# Minibinder variants against a Bacillales dUTPase

Target, a dUTPase from Bacillales: MNWNELYLMQYELDSFIEKEHGLTEKNLLQDKLLALFVEAGELANETRCFKFWSLKGPSEKSVILEEYVDGIHFLLSIGLETDLRFDQKTVFKTDDSLTSLFLQFNRHISEFAKSHTQERYDQMWHVYLLIGEKLDFSAEDTIRAYKEKNEVNVERQKNKY

Starting binder: MTPDELRARAQAGYDNARDELTALLADPEAFRDPAKRIAVLKTLNDLFRFLNQQVGEVGPGELGEELLAIIRAARVLMKQAGDRDIELDQ

Predicted structure:
């Protein structure tokens, strides 16, 4: 995964959004952290991994991938807001369940909120990438989906609606 | 690495990032090349990661605050690159 390209793309999107909405020079970190919490819940809902009371299966894989990409947008944006950068190339596999990984992810968001260190930023990414591996998302498909959604978001901002 | 070696390496990393960005900003045709922008961004991203890892290792104190000051200066460099990109997109 080319992290430098992803951070450039996210920087350009964030700059457009902040200028368009008059948010230049505002501290948006708390809002981005809450948005990441909400996105993790939305992703979990689409997987339905925790719904032991239901026979309904998970959403279509493409729908789940779109939610997964939204979390990538927030993780990149949080790094830009805090001057932190993820560049890890390897993700270890795990036998942990999706439910366990979502709980770990939520815990790591909370720990990062207490202290914005490179280690805690990396821990959020590591668990999020493990969630993607459990969902059988390839790096190539994830990057393609990120780029497509980023381009749509830039077009929406330029059209100013 | 000694505290003085860390200070020198941190300052050299910042000086290099500043010099690379300054050269890129002085040439509008080069700045429009995405590969050249990505290369400077890579230098900045590597610097941010290195400095923040060292801040975590050294902890609170004079050296940690010096590293944080260099991080803030590097953020200003990144803002200059972003401002230039907006100007050229106009």
């Amino acid at each position: 995964m080319n992290w430098n390209e992803l951070y450039l793309m996210q920087y350009e999107l964030d700059s457009f959004i902040e200028k368009e909405h008059g948010l230049t020079e505002k501290n948006l970190l708390q809002d981005k952290l809450l948005a990441l919490f909400v996105e993790a819940g939305e992703l979990a809902n689409e997987t339905r991994c925790f719904k032991f009371w239901s026979l309904k299966g998970p959403s279509e894989k493409s729908v789940i991938l779109e939610e997964y990409v939204d979390g990538i947008h927030f993780l990149l944006s949080i790094g830009l807001e805090t001057d932190l950068r993820f560049d890890q190339k390897t993700v270890f596999k795990t036998d942990d369940s999706l439910t366990s990984l979502f709980l770990q992810f939520n815990r790591h968001i909370s720990e990062f909120a207490k202290s914005h260190t490179q280690e805690r930023y990396d821990q959020m990414w590591h668990v999020y990438l493990l969630i993607g591996e459990k969902l059988d998302f390839s790096a190539e498909d994830t990057i393609r989906a990120y780029k497509e959604k980023n381009e749509v978001n830039v077009e929406r901002q330029k059209n100013k609606y | 690495m000694t505290p003085d070696e860390l200070r020198a390496r941190a300052q050299a990393g910042y000086d290099n990032a500043r010099d690379e960005l300054t050269a890129l900003l002085a040439d509008p045709e080069a700045f429009r090349d995405p590969a050249k922008r990505i290369a400077v961004l890579k230098t900045l991203n590597d610097l941010f990661r290195f400095l923040n890892q060292q801040v975590g290792e050294v902890g609170p104190g004079e050296l940690g605050e010096e590293l944080l000051a260099i991080i803030r200066a590097a953020r200003v460099l990144m803002k200059q690159a972003g401002d230039r990109d907006i100007e050229l997109d106009q």

All structures and binding outcomes here are predictions from modeled interfaces, not measurements.

Design 1. The binder edit R75N was predicted to weaken binding greatly relative to the starting binder, which remained the parent sequence. R75, in helix 4, had formed a salt bridge with target D83 and hydrogen bonds to the backbone of target L80 and E81. The variant could not be placed reliably, but asparagine, short and uncharged, was unlikely to keep that network.

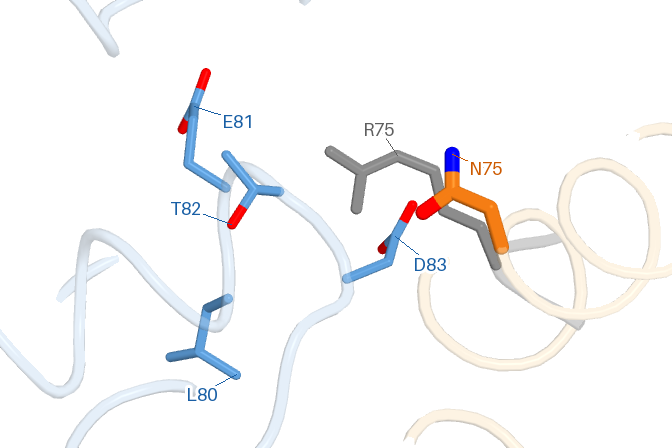
R75N overlaid on the parent pose, with the old side chain gray, the new one orange and target L80, E81, T82 and D83 blue. These views use one predicted model apiece and draw its polar contacts as dashes; a bond that most other predictions lack is treated as absent in the text.

Design 2. With N45T, in helix 3, predicted affinity fell sharply. N45 had hydrogen-bonded to target N4 and R85 while resting against the latter. No dependable complex emerged for threonine, whose shorter, branched side chain may have been unable to reach both partners.

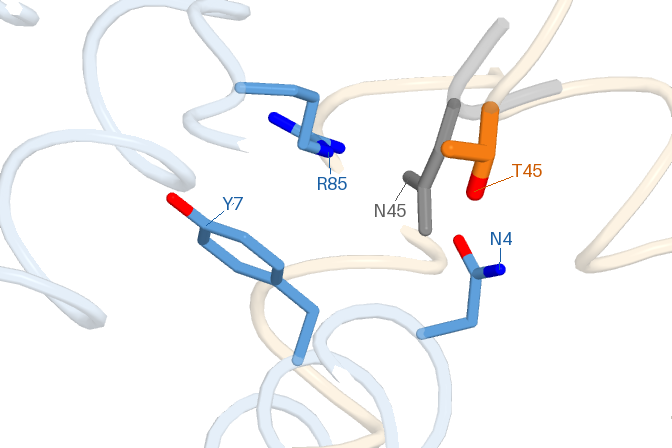
N45T overlaid on the parent pose, beside target N4, Y7 and R85.

Design 3. R75M scored far below the parent sequence, and its binding mode was uncertain. Methionine retained much of arginine's length but could neither pair with target D83 nor donate hydrogen bonds to the nearby backbone, suggesting that reach alone was insufficient.

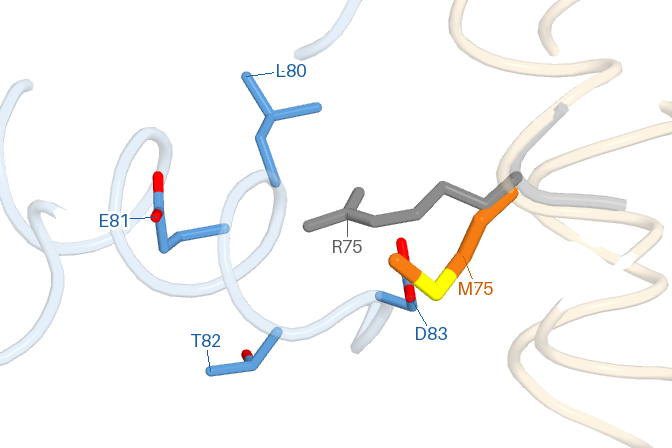
R75M overlaid on the parent pose, near target L80, E81 and D83.

Design 4. D89N, at the end of helix 4, was predicted to strengthen binding greatly. D89 had made no lasting contact, whereas N89 hydrogen-bonded to target E12. Nearby, binder D83 gained a hydrogen bond to target Y11, and binder D85 and I86 settled against target L8 and Y11, respectively, although binder I38 left L8. Removing a negative charge plausibly let this acidic end of the binder approach E12. This design became the parent sequence.

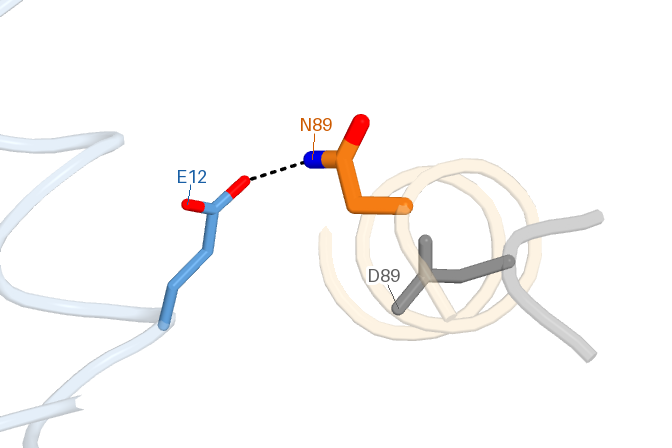
D89N and target E12, with the old binder overlaid on the new pose.

Design 5. L41A, in helix 3, left predicted affinity about the same and was not kept. Leucine had lain against target L8, while alanine only grazed target N4 and L8. The contacts just gained by binder D83, D85 and I86 disappeared, but binder R37 formed a salt bridge with target E12, and hydrogen bonds appeared to target Y11 and the backbone of target L80. These changes may have offset one another.

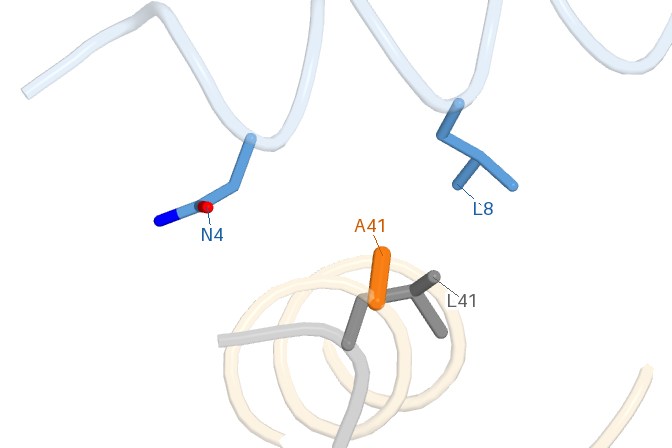
L41A beside target N4 and L8.

Design 6. Predicted affinity rose with M78F, in helix 4. Methionine had touched only target Y11, whereas phenylalanine fitted against target Y7, Y11 and L80, probably filling this aromatic and aliphatic patch more completely. Binder R37 and D83 also gained packing against target L8 and Y11, respectively, while binder N89 lost its hydrogen bond to target E12. M78F joined D89N in the parent sequence.

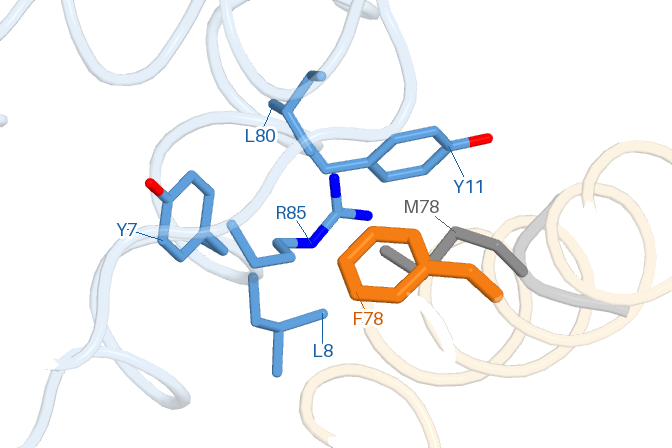
M78F among target Y7, L8, Y11, L80 and R85.

Design 7. I71R, in helix 4, scored about level with the parent sequence and was not carried forward. Arginine preserved isoleucine's contact with target D83 and added a salt bridge to it. Among other shifts, however, binder R49 lost its salt bridge to target D87. With binder R75 already serving that same target D83, another positive partner may have added little.

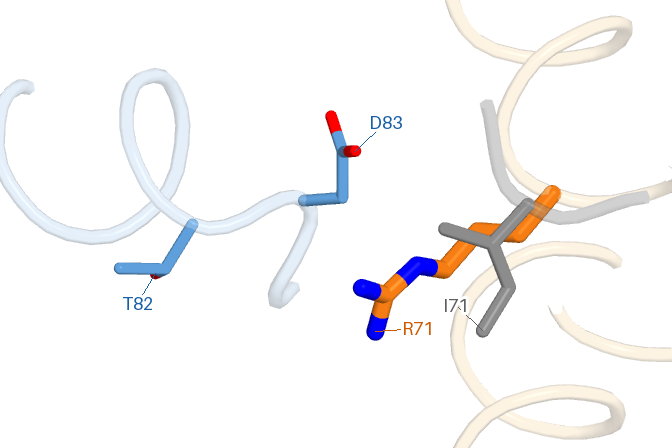
I71R beside target T82 and D83.

Design 8. N45Q was expected to reduce affinity. Glutamine lay against target N4 and R85 and hydrogen-bonded to the N4 backbone, but asparagine's hydrogen bond to R85 was gone, as was the contact of binder K42 with N4. The extra methylene probably misplaced the amide, and gains elsewhere, including a salt bridge from binder R37 to target E5, apparently did not compensate.

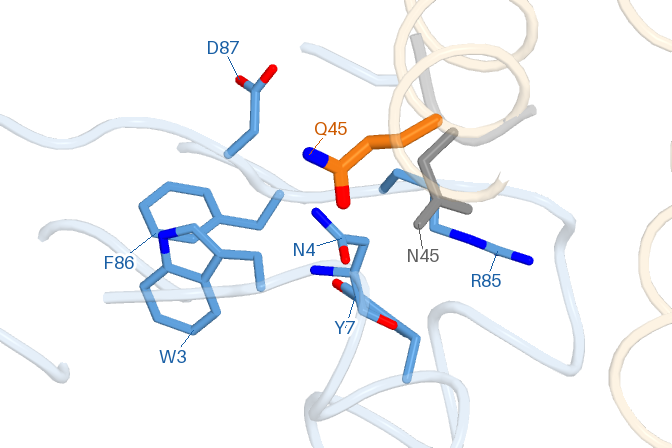
N45Q with target N4, Y7, R85 and neighboring residues.

Design 9. N52F, in helix 3, brought a large fall in predicted affinity. N52 had hydrogen-bonded to the backbone of target D83 and rested against target L84. The variant's position was unresolved, but phenylalanine could not supply that bond and may have crowded the loop.

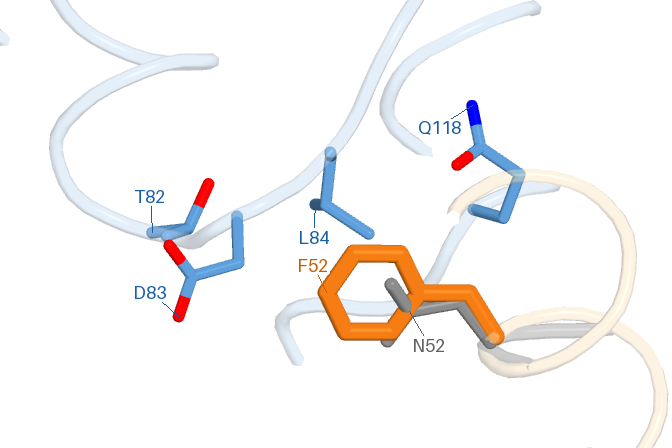
N52F overlaid on the parent pose, near target T82, D83, L84 and Q118.

Design 10. F48Y, in helix 3, scored below the parent sequence. Both rings sat against target D83 and R85, so the local contacts did not explain the drop. Elsewhere, binder R49 lost its salt bridge to target D87 and binder D83 its packing against target Y11, while other contacts formed. Accommodating the added hydroxyl may have carried a cost.

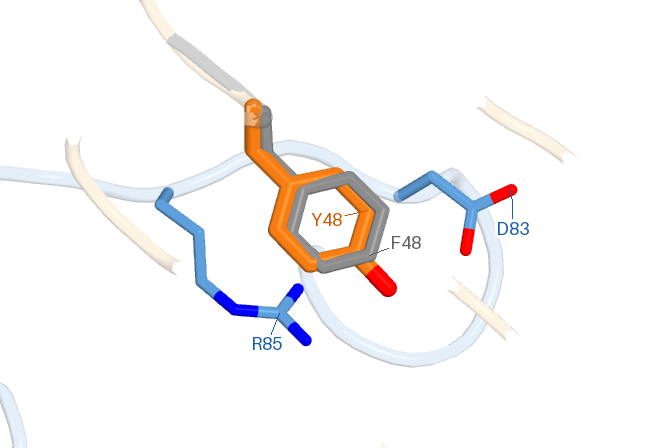
F48Y beside target D83 and R85.

Design 11. F78A was expected to reduce affinity severely, and no trustworthy complex was obtained. A methyl group could hardly span target Y7, Y11 and L80 as the ring had. Together with methionine's intermediate showing, this suggested a need for nonpolar bulk.

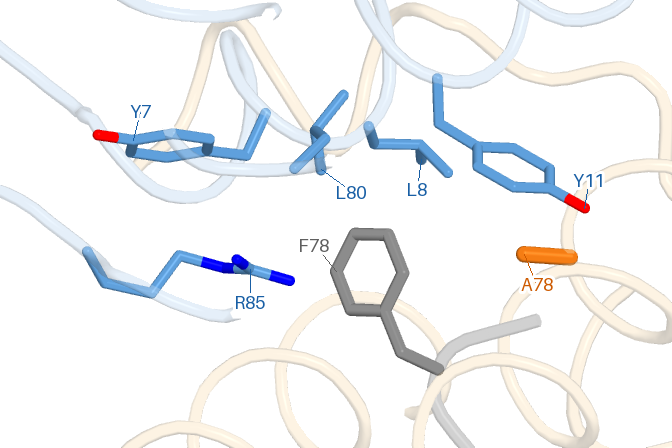
F78A overlaid on the parent pose, facing target Y7, Y11 and L80.

Design 12. Predicted affinity fell steeply with N45Y. The binder had no reliable placement, but a large ring seemed ill suited to the space where asparagine had linked target N4 and R85. As with threonine and glutamine, being able to form hydrogen bonds was apparently not enough without the matching size and shape.

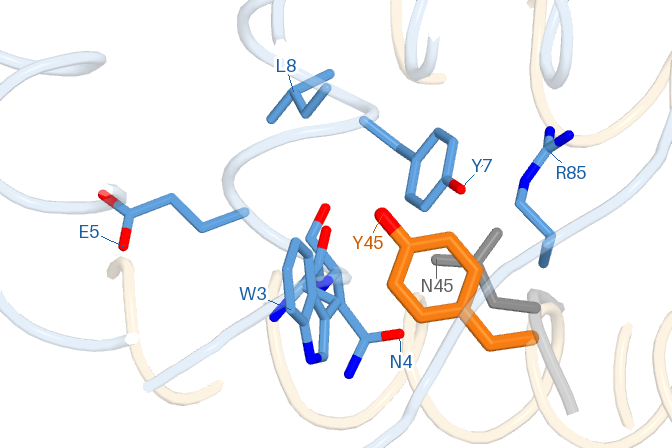
N45Y overlaid on the parent pose, near target N4, Y7, L8 and R85.

Design 13. F48K scored far below the parent sequence and gave no convincing binding mode. Lysine removed the flat surface that had rested against target D83 and R85. Although it might have paired with D83, it could also have been repelled by R85, and its flexible chain was probably a poor substitute for the ring.

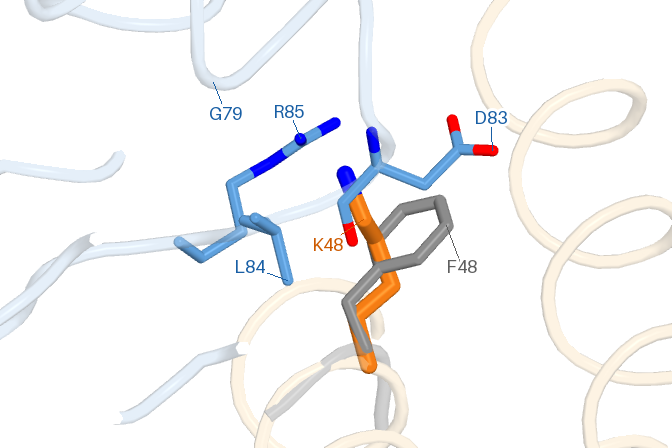
F48K overlaid on the parent pose, near target G79, D83, L84 and R85.

Design 14. K36R, in helix 3, made no appreciable difference to predicted affinity and was not retained. Neither side chain held a contact with the target, and the charge was conserved. A few contacts shifted elsewhere without evident net effect.

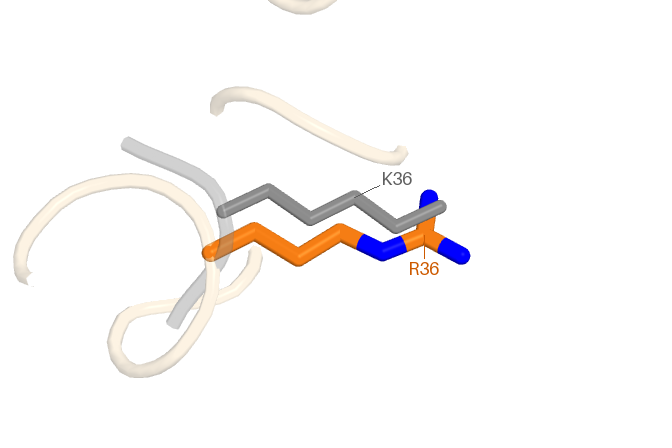
K36R, with no target residue near enough to be drawn.

Design 15. R75M, now combined with D89N and M78F, was predicted to weaken binding greatly. In the parent sequence, R75 had paired with target D83 and hydrogen-bonded to the backbone of target E81. Once more the methionine variant could not be positioned with confidence, suggesting that better packing around target Y11 did not replace these polar contacts.

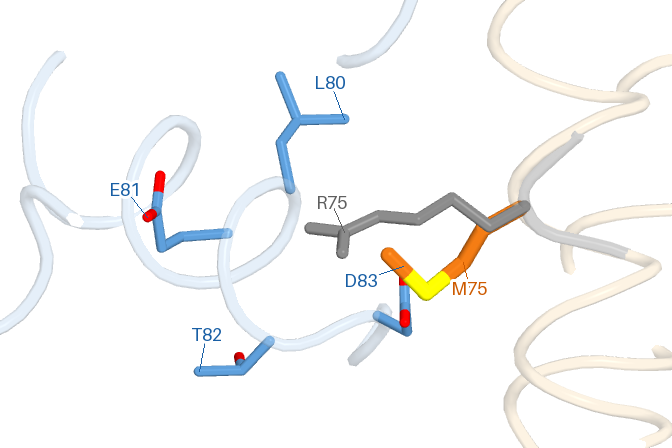
R75M overlaid on the parent pose, beside target L80, E81, T82 and D83.

Design 16. With F78E, predicted affinity fell far below that of the parent sequence. The bound arrangement was uncertain, but glutamate would have removed the ring's contacts with target Y7, Y11 and L80 and put a charge into a largely nonpolar patch, where shedding water is costly.

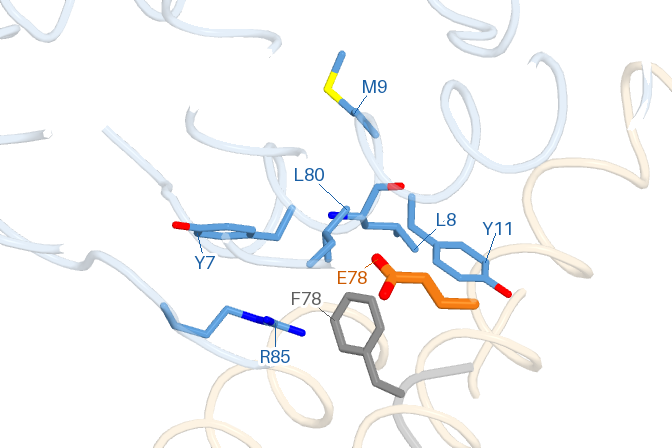
F78E overlaid on the parent pose, facing target Y7, L8, Y11 and L80.

The best of the series was design 6, which carried D89N and M78F and scored far above the starting binder in a confidently modeled complex.

Final binder: MTPDELRARAQAGYDNARDELTALLADPEAFRDPAKRIAVLKTLNDLFRFLNQQVGEVGPGELGEELLAIIRAARVLFKQAGDRDIELNQ

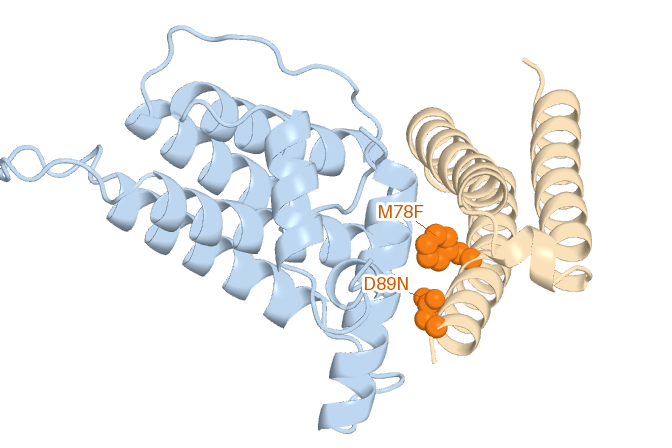
The final complex, with the target pale blue, the binder pale orange and the M78F and D89N side chains as orange spheres.

The predictions favored a binder whose helices 3 and 4 covered both the target helix bearing N4, Y7, L8, Y11 and E12 and the target loop from D83 to D87. On the loop side, they favored arginine at binder position 75 for its charge and its hydrogen bonds to the backbone, compact asparagines at 45 and 52, and phenylalanine at 48. Binder R49 also paired with target D87 and D122, although it was never edited. On the helix side, they favored a large nonpolar ring at binder position 78 and a neutral amide over an acid at 89. Because N89 had no lasting contact in the final complex, its benefit may have come mainly from removing charge near target E12.

The predictions argued against neutralizing binder position 75, reshaping 45, putting a bulky ring at 52, adding a hydroxyl or a positive charge at 48, and making 78 small or acidic. Binder positions 36, 41 and 71 each tolerated the one edit tried there, but even an added salt bridge at 71 was not expected to enhance affinity.